Scientist: The target is large ribosomal subunit protein eL31 from Tetrahymena thermophila: MVKQEEKSIDTTVNLHKQCHKISFKKKAPRAIREIVAIAKKTMGTDDVRIDTELNKFIWSNGIRNIPRRVRVRLCKRKNEEEGAQSQFYTLVQHLQVDSYHGLLTEKTKAE

The starting antibody Fv, numbered sequentially along each chain, is: VH: QVQLVQSGAEVKKPGASVKVSCKASGYTFTNSLIHWVRQAPGQGLEWMGYILLAIGITKYNEKFRGKATMTSDTSASTAYMELSSLRSDDTAVYYCARSTYANLAMDYWGQGTTVTVSS VL: DIVMTQSPSTLSASVGDRVTITCKASQDIDDFLAWYQQKPGKAPKLLISDATTLISGVPSRFSGSGSGTEFTLTISSLQPDDFATYFCQQEDDFPFTFGQGTKLEIK

Colleague: Every structure and binding outcome here comes from prediction, and none has been measured.

Scientist: The first mutant is H:T30S + H:I55V, with H: marking the heavy chain, L: the light chain and no prefix the target. H:T30 grazes T52, while H:I55 rests against K56 and W59. What happens?

Colleague: Predicted affinity is about the same, so the starting design remains the baseline. H:S30 and H:V55 keep those contacts, H:A54 meets K56, and H:N31 loses its hydrogen bond to T52. Each mutation removes only a methyl group, which may explain the tolerance.

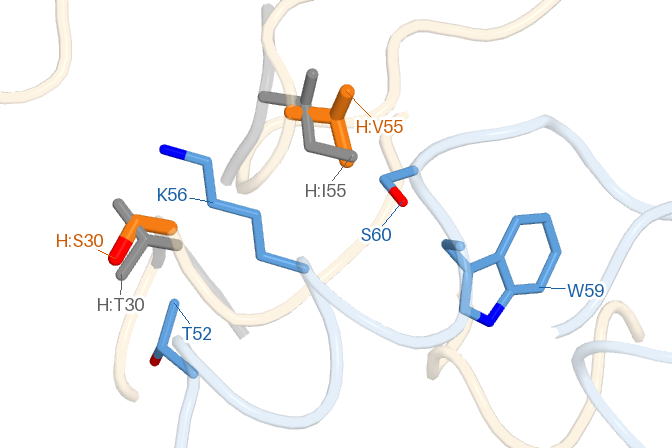
H:T30S + H:I55V, with old side chains in gray, new ones in orange, and target residues T52, K56, W59 and S60 in blue. Each close-up shows one of several predicted models, with close polar atoms joined by dashes; the text goes by what most predictions agree on, which may be fewer bonds.

Scientist: What about H:I57F + H:N103S? H:I57 has no consistent contact with the target, and H:N103 only brushes P29 and R33.

Colleague: That pair is expected to hurt. H:F57 just reaches S60 and H:S103 stays near P29 and R33, but packing is lost between H:I55 and K56 and between L:F94 and I63. The bulky ring may shift the fit, though either mutation could be responsible.

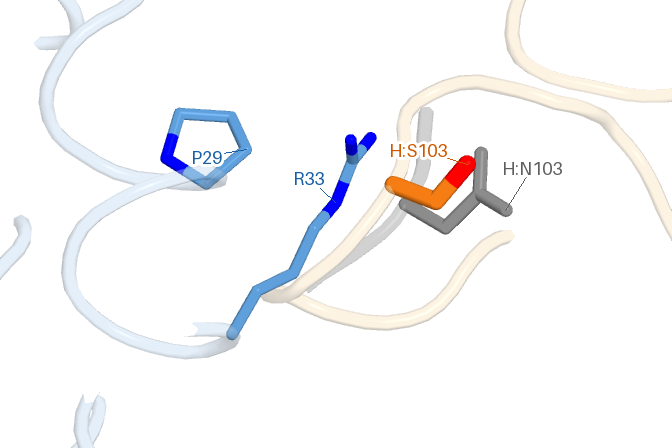
H:N103S beside target residues P29 and R33.

Scientist: In H:N31T + L:F32Q, the original asparagine hydrogen-bonds to T52 and N55, and the phenylalanine lies against R30. How does that fare?

Colleague: Predicted affinity falls. H:T31 has no stable contact, although L:Q32 hydrogen-bonds to K26 and L:D93 gains a salt bridge to K25. Threonine probably cannot reach the partners of the asparagine amide, but that effect is not separated from the light-chain change.

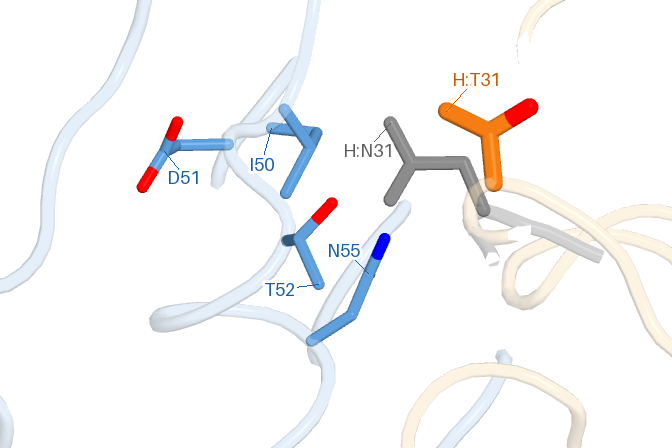
H:N31T with target residues I50, D51, T52 and N55.

Scientist: H:L52, in CDR-H2, sits against W59 on a target helix. What does H:L52P do?

Colleague: It is predicted to stabilize the complex, and it becomes the baseline. H:P52 has no consistent target contact in this model, while nearby H:A54 settles against K56. Proline restricts the backbone, so it may hold the loop in a favorable shape; the contacts alone do not explain the gain.

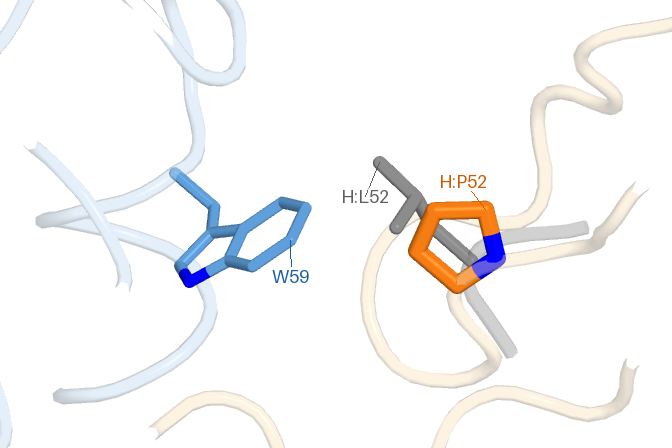
H:L52P next to target residue W59.

Scientist: On this baseline, H:I55 leans on W59. What about H:I55V alone?

Colleague: There is little change in predicted affinity, and the mutation is not kept. H:V55 contacts K56, W59 and S60, but H:T30 and H:N31 lose hydrogen bonds to T52. The gains and losses may cancel.

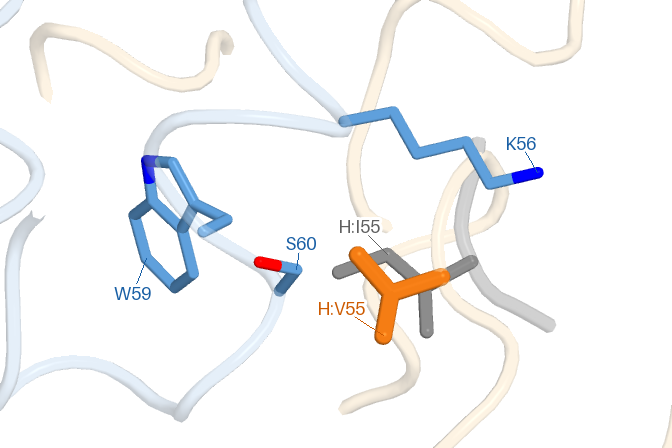
H:I55V among target residues K56, W59 and S60.

Scientist: Take H:A54Y + L:D31Y. The alanine touches K56, and the aspartate forms a salt bridge with R30.

Colleague: Together they are predicted to destabilize the complex. H:Y54 spreads over T52, E53 and K56 and hydrogen-bonds to E53. However, L:Y31 offers R30 only a hydrogen bond, and R30 also loses its contacts with L:F32 and L:D50. Lost charge pairing plausibly outweighs the added surface, although neither tyrosine is seen alone.

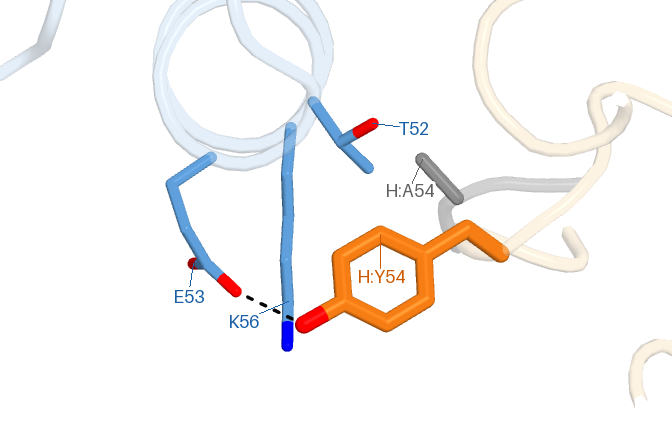
H:A54Y with target residues T52, E53 and K56.

Scientist: In CDR-H3, H:Y101 lies against N55 and W59, with a backbone hydrogen bond to W59. How does H:Y101I do?

Colleague: Predicted affinity falls sharply. The antibody can no longer be placed reliably on the target, so there are no new contacts to trust. A short, branched side chain is probably a poor substitute for a flat ring beside the tryptophan.

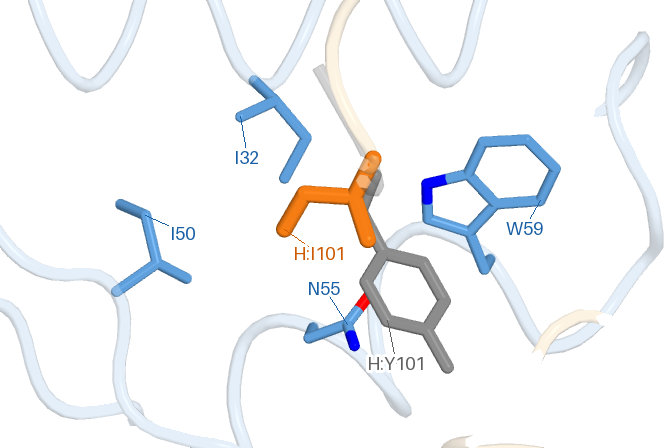
H:Y101I with target residues I32, I50, N55 and W59.

Scientist: And H:N31D + H:L33I, in CDR-H1? H:N31 now hydrogen-bonds to T52, N55 and the backbone of I50 and T52, while H:L33 contacts W59.

Colleague: This mutant is expected to hurt. H:I33 still meets W59, but H:D31 retains only a hydrogen bond to T52. The light chain gains salt bridges to K26 and loses contacts with R30. Aspartate lacks the amide's hydrogen-bond donor, a likely cost, though H:L33I may contribute too.

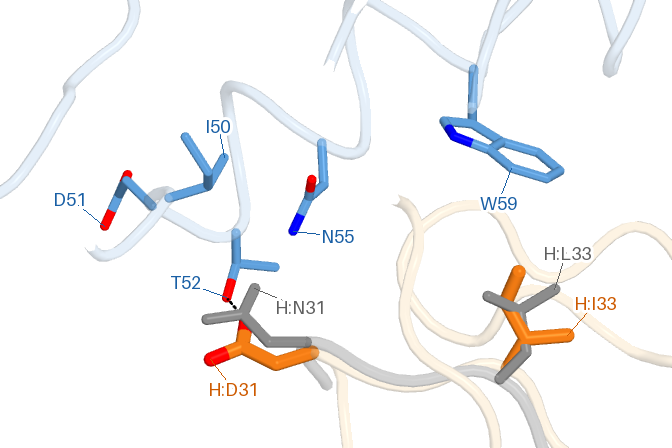
H:N31D + H:L33I near target residues I50, D51, T52, N55 and W59.

Scientist: H:T30H + L:D50Y replaces a threonine hydrogen-bonded to T52 and an aspartate paired with R30 and R33. What follows?

Colleague: It is expected neither to help nor to hurt, so the baseline stands. H:H30 rests on T52 and L:Y50 on R33. New salt bridges join L:D30 to R30 and L:D31 to R33, suggesting that nearby acidic residues can cover for the missing charge.

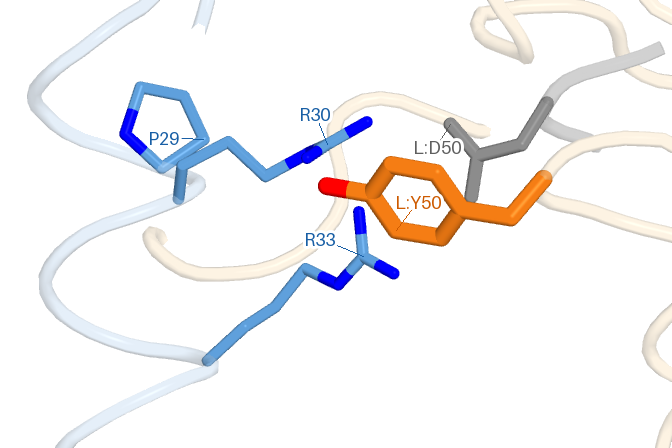
L:D50Y beside target residues P29, R30 and R33.

Scientist: What if the tyrosine against N55 and W59 becomes methionine, in H:Y101M?

Colleague: That is predicted to destabilize the complex, though less severely than isoleucine. H:M101 keeps the same partners and the backbone hydrogen bond, but H:T30 lets go of T52, and L:D31 and L:F32 let go of R30. Flexible methionine may fill the space without supporting the interface as a ring does.

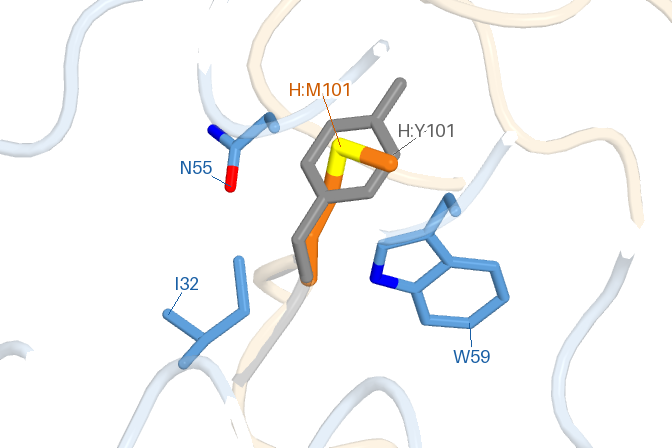
H:Y101M with target residues I32, N55 and W59.

Scientist: How does H:T30S + H:I55V fare with H:P52 in place? Here H:T30 hydrogen-bonds to T52 and H:I55 contacts W59.

Colleague: Predicted affinity rises, and both mutations join the baseline. H:V55 fits against K56, W59 and S60, while H:S30 only skims T52. H:N31 loses its hydrogen bonds to T52, and L:D31 its salt bridge to R30, so the contacts give no clear explanation. Since the pair is neutral without the proline, and valine alone is neutral with it, the benefit seems to depend on the combination.

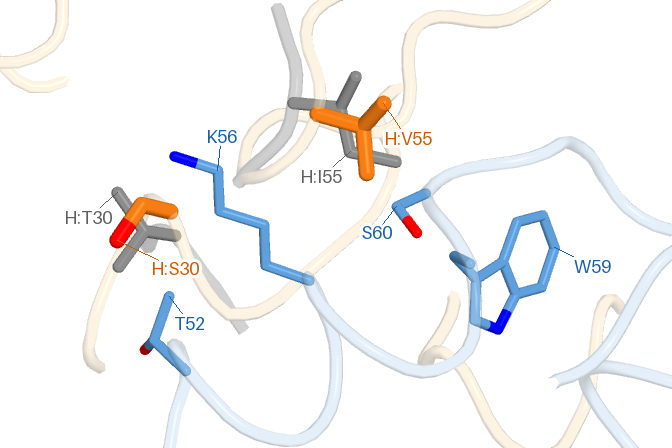
H:T30S + H:I55V with target residues T52, K56, W59 and S60.

Scientist: In this baseline, L:F32 in CDR-L1 lies against K26. What about L:F32G?

Colleague: It is expected to help slightly and is carried forward. L:G32 hardly reaches K26, and no new contacts appear. The ring seems dispensable, and glycine's backbone freedom may let the loop sit more comfortably.

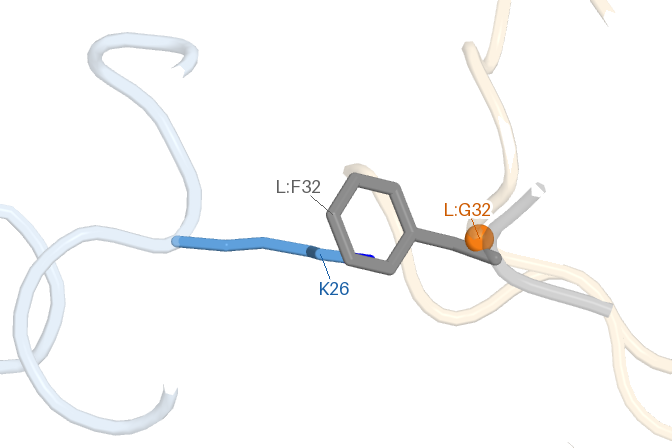
L:F32G next to target residue K26.

Scientist: H:N103 makes only glancing contact with R33. Does H:N103Q change anything?

Colleague: Predicted affinity holds steady, and the asparagine stays. H:Q103 is just as marginal against R33, although L:D93 picks up a salt bridge to K25. The longer amide apparently finds nothing more to grip.

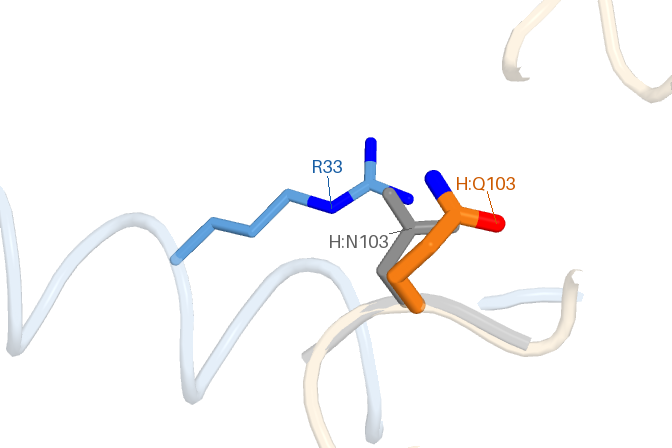
H:N103Q beside target residue R33.

Scientist: In the current baseline, H:P52 does rest against W59. What happens with H:P52N?

Colleague: It is predicted to destabilize the complex greatly. H:N52 scarcely reaches W59, and H:N31 no longer nestles against T52, though L:D92 gains packing with K25. Asparagine is polar and less constrained, so it probably gives up both the loop's shape and a nonpolar surface for the tryptophan.

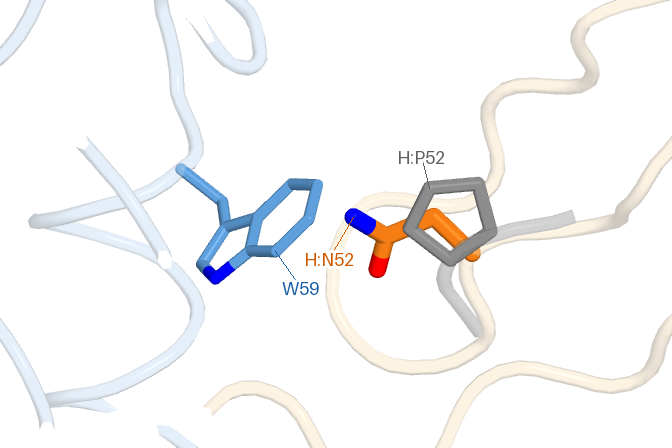
H:P52N next to target residue W59.

Scientist: Consider H:Y101F, where the tyrosine still contacts N55 and W59.

Colleague: Predicted affinity is essentially unchanged, so the baseline keeps tyrosine. H:F101 preserves those contacts and the backbone hydrogen bond to W59, while L:E91 gains a salt bridge to K26. Set beside isoleucine and methionine, this suggests that the aromatic ring matters and the hydroxyl adds little.

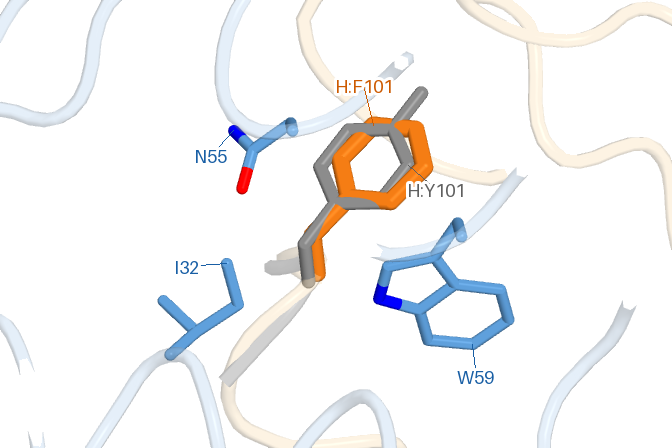
H:Y101F with target residues I32, N55 and W59.

Scientist: Its neighbor H:A102 touches I32 and makes a backbone hydrogen bond to R33. How about H:A102F?

Colleague: That is expected to hurt, though with some doubt, and it is not kept. H:F102 retains those interactions and adds packing against R33, while H:Y50 meets W59. The contacts show no obvious penalty; perhaps a large ring is awkward so close to the helix.

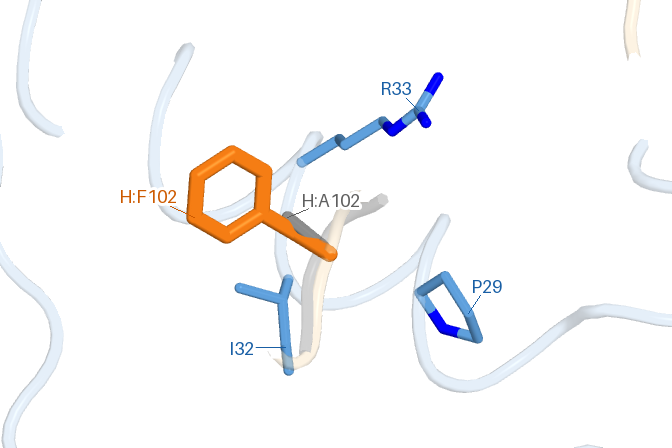
H:A102F among target residues P29, I32 and R33.

Scientist: L:G32 is only just in contact with K26. What does L:G32V do?

Colleague: Predicted affinity falls, so glycine stays. L:V32 makes similarly faint contact, while H:L104 and L:D92 gain contacts with K26 and L:D30 pairs with R30. Those additions do not account for the drop. Valine branches close to the backbone and may restrict a loop shape that glycine allows.

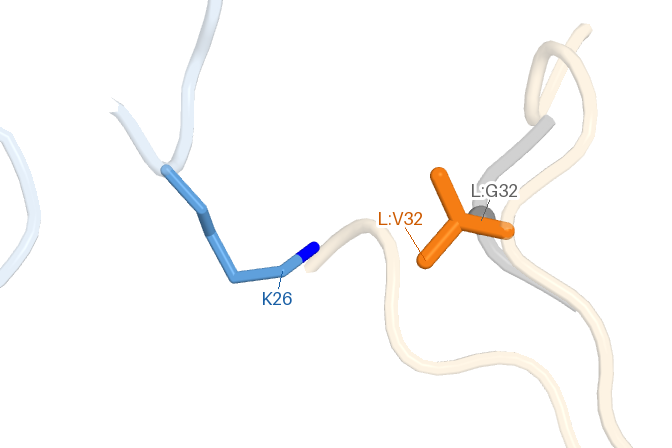
L:G32V next to target residue K26.

Scientist: Which design comes out best overall?

Colleague: It carries H:T30S + H:L52P + H:I55V + L:F32G, with a confidently modelled interface and predicted affinity far above that of the start: VH: QVQLVQSGAEVKKPGASVKVSCKASGYTFSNSLIHWVRQAPGQGLEWMGYIPLAVGITKYNEKFRGKATMTSDTSASTAYMELSSLRSDDTAVYYCARSTYANLAMDYWGQGTTVTVSS VL: DIVMTQSPSTLSASVGDRVTITCKASQDIDDGLAWYQQKPGKAPKLLISDATTLISGVPSRFSGSGSGTEFTLTISSLQPDDFATYFCQQEDDFPFTFGQGTKLEIK

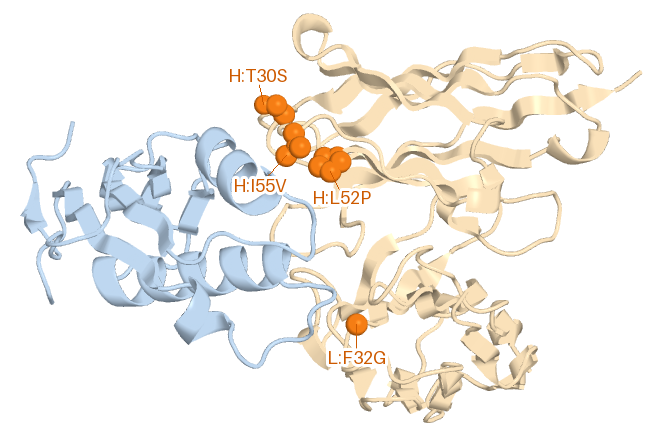
The whole final complex, with the target in pale blue, the binder in pale orange and side chains that differ from the start as orange spheres.

Scientist: So what does this target want from a binder?

Colleague: The predictions favor a nonpolar cradle around W59, built from H:L33, H:P52, H:V55, H:Y101 and H:L104. They prefer an aromatic ring at H:101, either tyrosine or phenylalanine, and proline at H:52. With that proline present, serine at H:30 and valine at H:55 are favored as a pair. The amide of H:N31 suits N55 and the backbone of I50, while the small H:A54 and H:A102 fit against K56 and I32.

The light chain answers the target's positive charges, pairing L:D50 with R33, L:D92 with K25 and L:D93 with R64, although L:D50 appears replaceable when other acids are nearby. L:F94 covers I63, and glycine has a slight edge over phenylalanine at L:32.

The predictions argue most strongly against isoleucine at H:101 and asparagine at H:52. They also disfavor methionine at H:101, valine at L:32 and probably phenylalanine at H:102. Replacing H:N31 or enlarging H:A54 looks risky, though that evidence comes only from paired mutations. Extra contacts alone are a poor guide, since several mutants gain them while predicted affinity falls.